# Fitting a Helical Minibinder to a Mixed Greasy and Charged Surface

The chemical problem here is a surface of two characters. The target, a DUF222 domain-containing protein from Mycobacteriaceae (the sequence may be just one of its domains), offers helices and loops where oily side chains sit among acids, arginines and glutamines. A binder has to cover the oily parts while giving the charged and polar parts suitable partners. The binder is an 86-residue minibinder with three helices in contact with the target.

Target sequence: MLRYLDVLSDEFSCEVGSGGGLDGAPLRTVRNMTAPLSGALTNAENDLRTAKSEADPHRQGQYARSAVDAAAEASLDAGASAEERERAQSVLQSALTMIPGSLLREAQSILTTARSETDPHKRRELARSALAKAREAAGRREVTDEERAQARQVIGSARMMSNTTVEAEIRQRSMEREREREVPDVAL

Starting binder sequence: SDDEKFKKRLEYFLEKLDKAEELAKKLPPEKKKIFEKKLKDILKRLKEIVKKYKKLGPSSADSSKKDMIKLFKRLGVAKFEIKSSL

The two are predicted to dock like this:
Amino acid sequence: MLRYLDVLSDEFSCEVGSGGGLDGAPLRTVRNMTAPLSGALTNAENDLRTAKSEADPHRQGQYARSAVDAAAEASLDAGASAEERERAQSVLQSALTMIPGSLLREAQSILTTARSETDPHKRRELARSALAKAREAAGRREVTDEERAQARQVIGSARMMSNTTVEAEIRQRSMEREREREVPDVAL
Amino acid sequence: SDDEKFKKRLEYFLEKLDKAEELAKKLPPEKKKIFEKKLKDILKRLKEIVKKYKKLGPSSADSSKKDMIKLFKRLGVAKFEIKSSL
């Protein structure tokens, strides 16, 4: 309360000009135009709806982040009604809660791709990419305890895959050295 | 006007910041201290936006709106964290 008044009194003075005769209060405060709020709030609601139905987790995260941006803008619109502000806040909260999940689903999708990858370098790169996405999800402040636990599992899987790929590469090079050392076997 | 729009954005932002502070007071002392510090930092940055806007005037309306929107997203995340910790 005191902070609120302190900010307003320090940073703004009421510059009420007494230059206008105010004979009939104009009804210009009637915000029948929805274009500014309709734009940002409409964009926020559309982006959230798209994010909810988006099958691709990367695109889902992009739409969720876009919804957050549009909802924050709509919340702060000077002409917003109380109802429009409440709708914008609802979109903001819903979109925020989707971001960690979208990152986790993206990390899981990358791991799935990595499991079928035969090139050890590509597999390691995919595992590192999945690791980065899972760590990003776990670092989100809006992450739930369930999502954090899932992120730890994905991180563990990505690390195991990276380690297994390194071991396979080391084994392959060892076998190549044995062959170069003039393989004495008959398996020609 | 740009000044009137800026003032209305600021008033709403401060209203939401006050509500977040009220929620933070319900937390255990250790968490309360953490989140009160985060909300204090948000308020400090909001004051900087206000000072910059007053110095540069309406020509900075778009820039200050963008800065305030970015900071408002941080407040939204902070409120979510507080609610999740109650």

At the outset, binder helix 1 lies over target residues Val7, Leu8, Phe12 and Leu76. Helix 2 reaches Arg3 and Phe12, and helix 3 runs along Asp69, Ala72, Leu96 and Arg141. Both the structures and the outcomes below are computed, judged at the modelled interface; nothing was measured. "The template" means the best design so far.

## 1. Glu11Met with Gly76Tyr

Q: Imagine a version of this binder that differs from the template only by Glu11Met and Gly76Tyr. Glu11, on helix 1, rests on target Leu8; Gly76, on helix 3, only grazes target Leu92, Gln93 and Leu96. How would its affinity compare?

A: Comparable affinity is predicted, so the template stays. Tyr76 gains contacts with target Gln89, Leu92, Gln93 and Leu96, including a hydrogen bond to Gln93. Met11, however, touches Leu8 only lightly, and binder Val50 loses target Phe12. Perhaps these losses offset the aromatic gain.

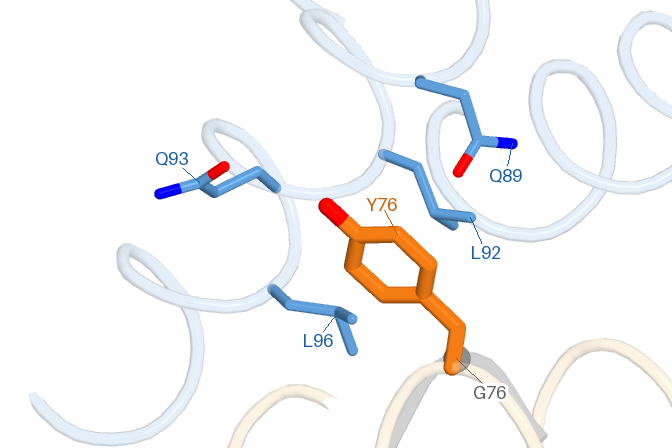
Close-up of Gly76Tyr with target Gln89, Leu92, Gln93 and Leu96; the old side chain is gray, the new one orange and the target's residues blue. Each close-up shows one of several predicted models, with close polar atoms joined by dashes; the text follows the consensus of the predictions, so the two can differ.

## 2. Glu15Met with Gly76Ala

Q: Rank Glu15Met plus Gly76Ala against the template: which binds the target more strongly? Glu15, on helix 1, has no steady target contact, and Gly76 makes the same faint contacts as before.

A: The variant is predicted to be stronger, and it becomes the new template. Met15 now rests on target Met1, and Ala76 on target Leu92. Both substitutions add apolar surface beside apolar residues, which probably helps, though the pair was not separated.

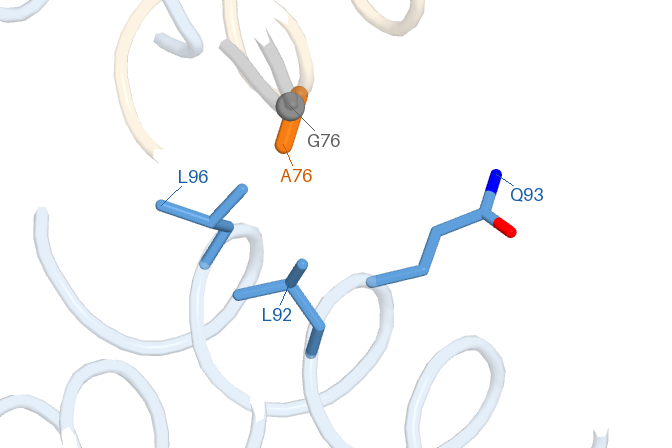
Close-up of Gly76Ala with target Leu92, Gln93 and Leu96.

## 3. Phe13Ala with Ile69Val

Q: What do Phe13Ala and Ile69Val do to binding? Phe13, on helix 1, covers target Leu76. Ile69, on helix 3, sits against target Ala72, Glu73 and Leu76.

A: Together they are predicted to weaken binding, so the template stays. Val69 keeps all three of its neighbours, but Ala13 scarcely reaches Leu76. Binder Lys54 gains a hydrogen bond to the backbone of target Asp10, while Lys16 loses target Gln89. The likeliest reason is the lost apolar bulk at position 13.

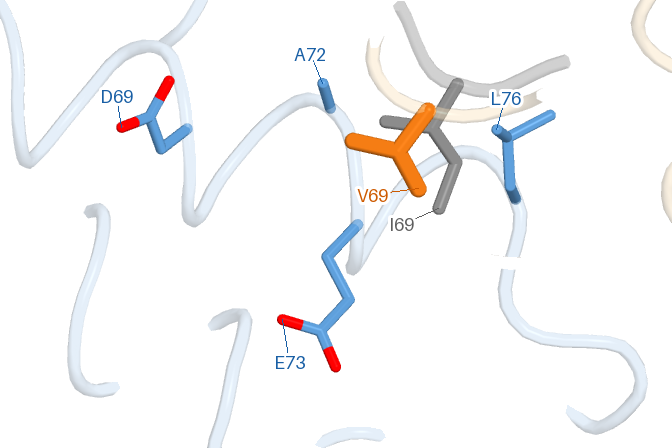
Close-up of Ile69Val with target Asp69, Ala72, Glu73 and Leu76.

## 4. Tyr12Asp with Lys83Tyr

Q: Suppose Tyr12Asp and Lys83Tyr were introduced into the template. Tyr12, on helix 1, lies against target Ser75 and Arg85; Lys83, on helix 3, makes only slight contact with target Gln93. What would happen to binding?

A: It would probably weaken greatly, by prediction, and the template is kept. The model no longer settles on a trustworthy way of docking, so no new contacts can be read. Asp12 gives up a large aromatic surface, a plausible cause, but Lys83Tyr cannot be cleared of blame.

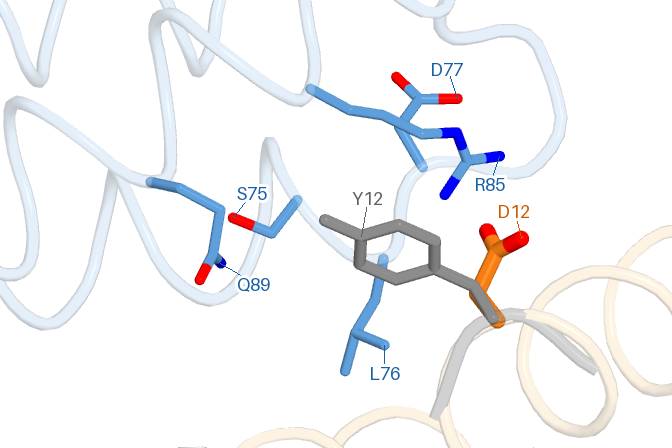
Close-up of Tyr12Asp, the variant laid onto the earlier design's pose, with target Ser75, Leu76, Asp77, Arg85 and Gln89.

## 5. Ile69Thr with Lys73His

Q: Are Ile69Thr and Lys73His tolerated without loss of affinity? Ile69 sits against target Ala72, Glu73 and Leu76. Lys73, also on helix 3, touches target Val68 and Ala72 and forms a salt bridge with Asp69.

A: No; a large loss of affinity is predicted, and the template remains. Again the modelled docking is too uncertain to yield contacts. Thr69 is smaller and more polar than isoleucine, and His73 is a weaker bearer of positive charge than lysine. Either change, or both, could be responsible.

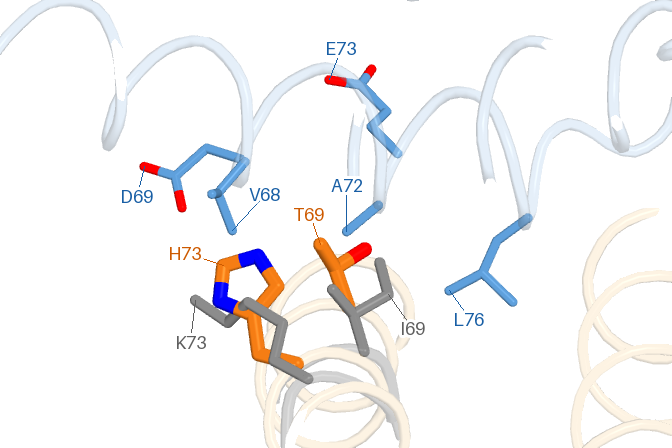
Close-up of Ile69Thr and Lys73His with target Val68, Asp69, Ala72, Glu73 and Leu76.

## 6. Tyr12Phe with Phe13Leu

Q: Compare the Tyr12Phe, Phe13Leu variant with the template: which binds the target more tightly? Tyr12 lies on target Ser75 and Arg85, and neighbouring Phe13 on target Leu76.

A: The template does, by a large predicted margin, and it stays in place. Yet Phe12 still meets Ser75 and Arg85 and adds Leu76, and Leu13 holds Leu76. Binder Lys54 even gains a salt bridge with target Glu11, while Lys16 and Phe72 lose target Gln89. The contacts do not account for so big a drop; the missing tyrosine hydroxyl may contribute.

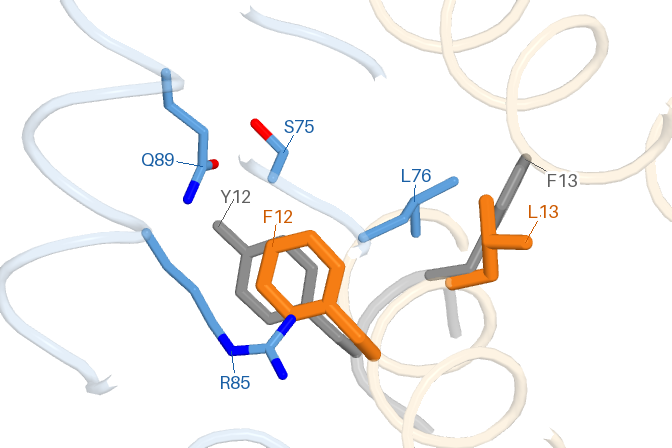
Close-up of Tyr12Phe and Phe13Leu with target Ser75, Leu76, Arg85 and Gln89.

## 7. Leu17Trp with Met68Tyr

Q: Imagine a binder that differs from the template only by Leu17Trp and Met68Tyr. Leu17, on helix 1, rests on target Tyr4; Met68, on helix 3, lightly meets target Leu76. How would its affinity compare?

A: Much lower affinity is predicted, and the template is unchanged. Trp17 finds no steady partner, and Tyr68 is no closer to Leu76 than methionine was. Contacts elsewhere go too: binder Phe13 leaves Leu76, Lys16 leaves Gln89 and Tyr53 leaves Phe12. Tryptophan may simply be too bulky here, though the two substitutions are not separated.

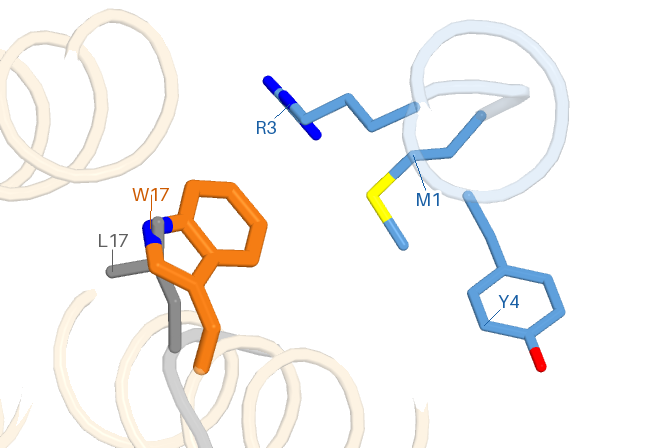
Close-up of Leu17Trp with target Met1, Arg3 and Tyr4.

## 8. Lys7Arg with Arg9Thr

Q: Rank Lys7Arg plus Arg9Thr against the template: which binds more strongly? Both positions are on helix 1, with Lys7 against target Phe12 and Arg9 against target Leu76.

A: Neither; they are predicted to be equivalent, and the template stays. Arg7 keeps Phe12, and Thr9 keeps Leu76 while adding a hydrogen bond to its backbone. Binder Phe13 loses Leu76, and Lys65 loses its salt bridge with target Glu73. The new polar contact may offset those losses.

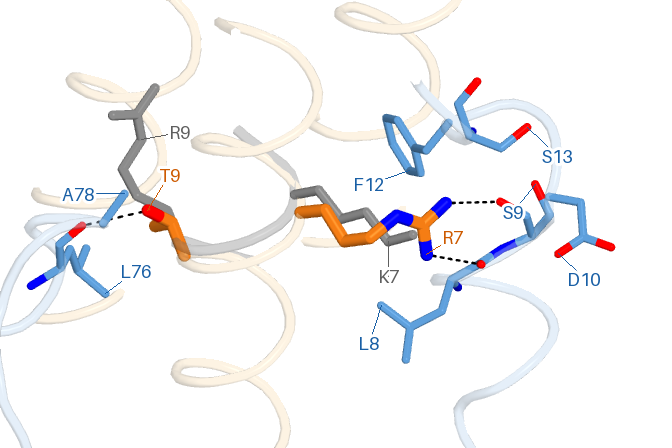
Close-up of Lys7Arg and Arg9Thr with target Leu8, Ser9, Asp10, Phe12, Ser13, Leu76 and Ala78.

## 9. Arg9Gln with Val77Ile

Q: What do Arg9Gln and Val77Ile do to binding? Arg9 rests on target Leu76; Val77, on helix 3, lies against target Leu96 and Arg141.

A: They are predicted to weaken it, so the template holds. Oddly, little looks wrong. Gln9 keeps Leu76 and hydrogen-bonds to its backbone, Ile77 keeps both neighbours, and binder Met68 gains Leu76. The contacts leave this result unexplained.

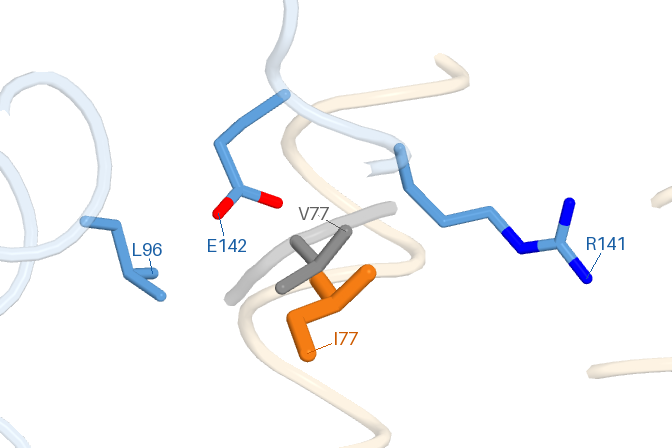
Close-up of Val77Ile with target Leu96, Arg141 and Glu142.

## 10. Glu11Val with Tyr12His

Q: Suppose Glu11Val and Tyr12His were introduced into the template. Glu11 now makes only faint contact with target Met1 and Leu8, while Tyr12 lies on target Ser75 and Arg85. What would happen to binding?

A: Probably little change, by prediction, and the template is retained. Val11 settles on Leu8. His12 contacts target Leu76, Ala78 and Arg85, with hydrogen bonds to Arg85 and the backbone of Asp77. Histidine is both aromatic and polar, which may be why it can stand in for tyrosine.

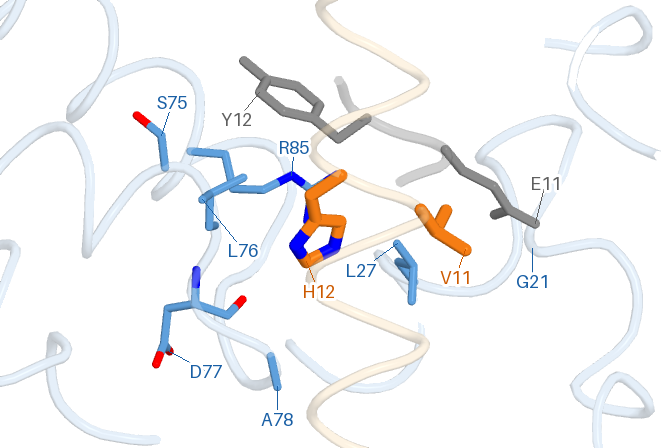
Close-up of Tyr12His and Glu11Val with target Gly21, Leu27, Ser75, Leu76, Asp77, Ala78 and Arg85.

## 11. Leu14Ile with Met68Arg

Q: Are Leu14Ile and Met68Arg tolerated without loss of affinity? Leu14, on helix 1, nestles against target Tyr4, Val7 and Leu8, and Met68 lightly meets target Leu76.

A: No; affinity is predicted to fall sharply, and the template stays. No dependable docking emerges from the model. Arg68 places a charge near an oily leucine, a possible cause, but the changed shape at position 14 could matter as well.

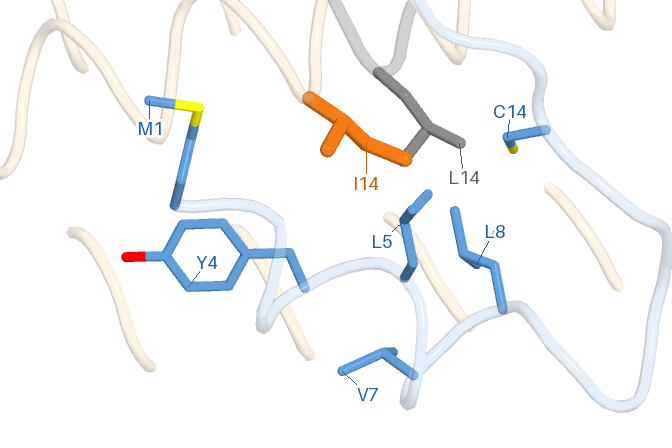
Close-up of Leu14Ile with target Met1, Tyr4, Leu5, Val7, Leu8 and Cys14.

## 12. Lys16Tyr with Phe80Leu

Q: Compare the Lys16Tyr, Phe80Leu variant with the template: which binds more tightly? Lys16, on helix 1, touches target Gln89. Phe80, on helix 3, touches target Gln93, Thr97 and Glu142.

A: The variant does, by prediction, and it becomes the new template. Tyr16 keeps Gln89, while Leu80 trades Glu142 for Leu96, a more apolar neighbour. The whole docking pose also shifts, and binder Tyr12 now meets target Leu76, Asp77 and Ala78. The better match of leucine to leucine may help, but the gain belongs to the pair.

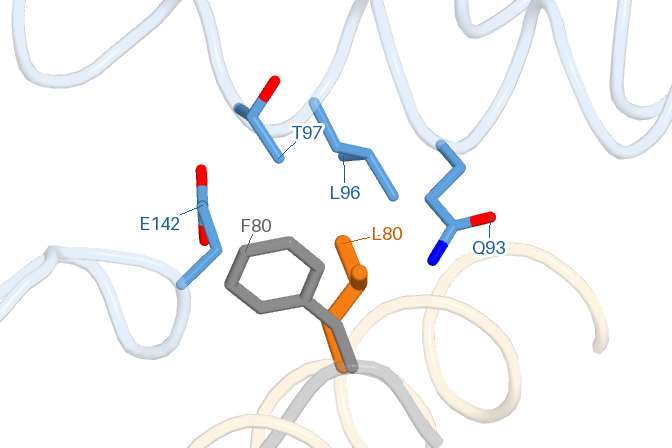
Close-up of Phe80Leu with target Gln93, Leu96, Thr97 and Glu142.

## 13. Lys79Gln with Ser84Asn

Q: Imagine a binder that differs from the new template only by Lys79Gln and Ser84Asn, two helix 3 positions with no steady target contact. How would its affinity compare?

A: Roughly unchanged affinity is predicted, so the template stays. Asn84 gains a hydrogen bond to the backbone of target Glu142, and Gln79 brushes Gln89 and Gln93. Meanwhile, binder Lys19 loses its hydrogen bond to Gln89, so one polar contact may be replacing another.

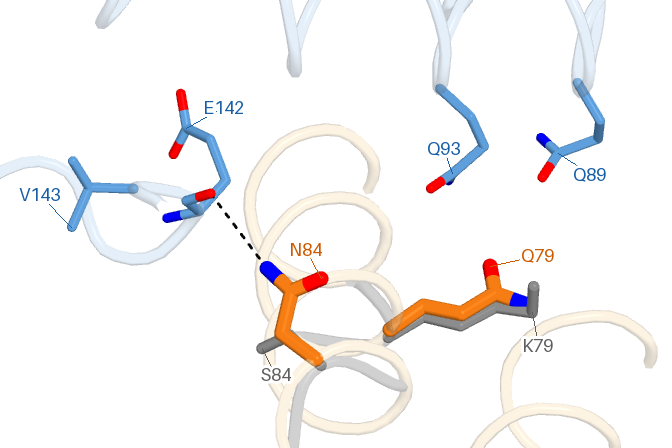
Close-up of Ser84Asn and Lys79Gln with target Gln89, Gln93, Glu142 and Val143.

## 14. Lys70Ala with Phe72Met

Q: Rank Lys70Ala plus Phe72Met against the template: which binds more strongly? Both are on helix 3. Lys70 has no steady contact, while Phe72 covers target Ala72, Ser75, Leu76 and Leu92.

A: Neither; they are predicted to be equivalent, and the template is kept. Met72 holds Ala72, Leu76 and Leu92, losing only Ser75, which binder Tyr16 now picks up. Methionine is also large and apolar, which probably explains the tolerance.

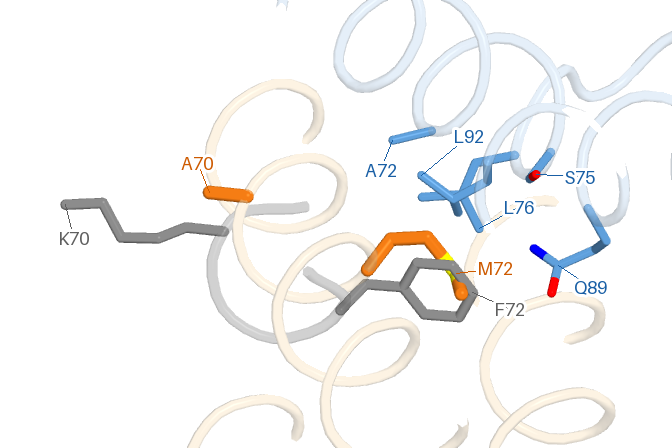
Close-up of Phe72Met and Lys70Ala with target Ala72, Ser75, Leu76, Gln89 and Leu92.

## 15. Asp3Thr with Lys79Gln

Q: What do Asp3Thr and Lys79Gln do to binding? Asp3, on helix 1, rests on target Cys14; Lys79 has no steady contact.

A: Nothing notable is predicted, and the template stays. Thr3 lets go of Cys14, while Gln79 hydrogen-bonds to target Gln93. Binder Asp18 and Glu21 both lose salt bridges with target Arg3, yet Tyr16 gains a hydrogen bond to Glu86. Gains and losses seem to balance.

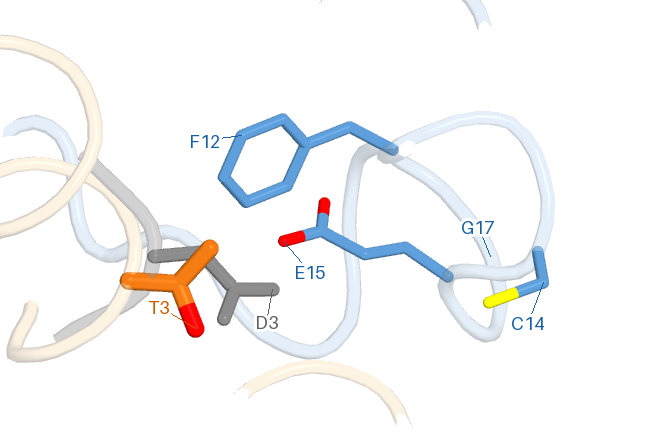
Close-up of Asp3Thr with target Phe12, Cys14, Glu15 and Gly17.

## 16. Asp3Thr with Val77Gln

Q: Suppose Asp3Thr and Val77Gln were introduced into the template. Asp3 rests on target Cys14, and Val77 on target Leu96 and Arg141. What would happen to binding?

A: Probably little change, by prediction, so the template stands. Thr3 again loses Cys14. Gln77 keeps Leu96 and Arg141 and adds a hydrogen bond to target Glu142, which suits a polar side chain at this mixed spot.

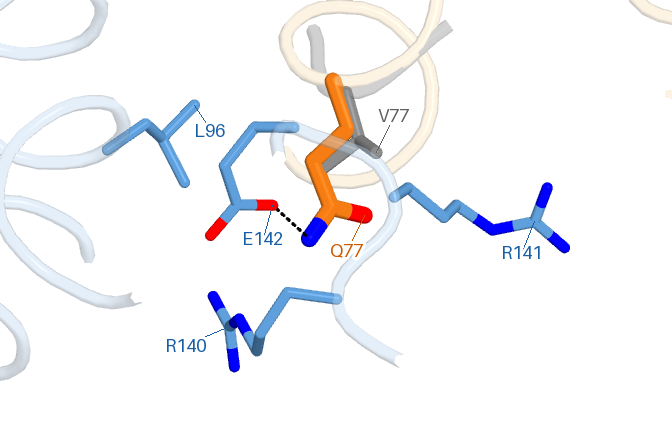
Close-up of Val77Gln with target Leu96, Arg140, Arg141 and Glu142.

## The final design

The best design is the template from the twelfth variant, carrying Glu15Met, Lys16Tyr, Gly76Ala and Phe80Leu. It is predicted to bind far better than the starting binder.

Final binder sequence: SDDEKFKKRLEYFLMYLDKAEELAKKLPPEKKKIFEKKLKDILKRLKEIVKKYKKLGPSSADSSKKDMIKLFKRLAVAKLEIKSSL

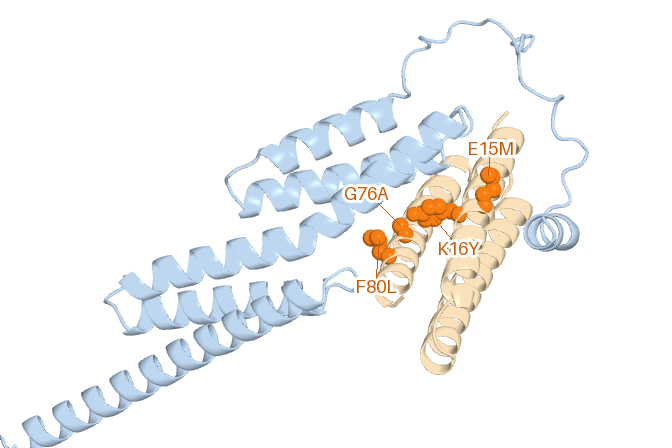
The whole final complex, with the target pale blue, the binder pale orange and the side chains that differ from the start shown as orange spheres.

## What this target wants from a binder

The predictions favor a helix 1 with a continuous apolar face. Leu10 and Leu14 cover target Val7, with Leu10 also on Leu8 and Leu14 on Tyr4, while Phe13 covers Leu76. Shrinking Phe13 to alanine, or replacing Leu14 or Leu17, accompanies predicted losses, always alongside a second substitution.

Position 12 appears to want a ring that also carries a polar group. Tyrosine and histidine serve; aspartate and phenylalanine appear in much weaker variants, though each has a partner change.

On helix 3, Ile69 and Lys73 suit an apolar patch beside target Asp69, and replacing both with threonine and histidine is best avoided. Small Ala76 and branched Leu80 fit near Leu92 and Leu96, each credited only as part of a pair. Position 72 accepts phenylalanine or methionine, and position 77 accepts valine or glutamine.

Opposite charges suit the rim: acids toward target Arg3 and Arg141, lysines toward Asp69 and Glu73. Not every such bridge seems essential, since some vanish without a predicted cost. Binder Lys38, close to target Arg141, is an untested like-charge pairing worth examining. Positions 3, 70, 79 and 84 look forgiving, so they are better places for other design needs than for seeking affinity.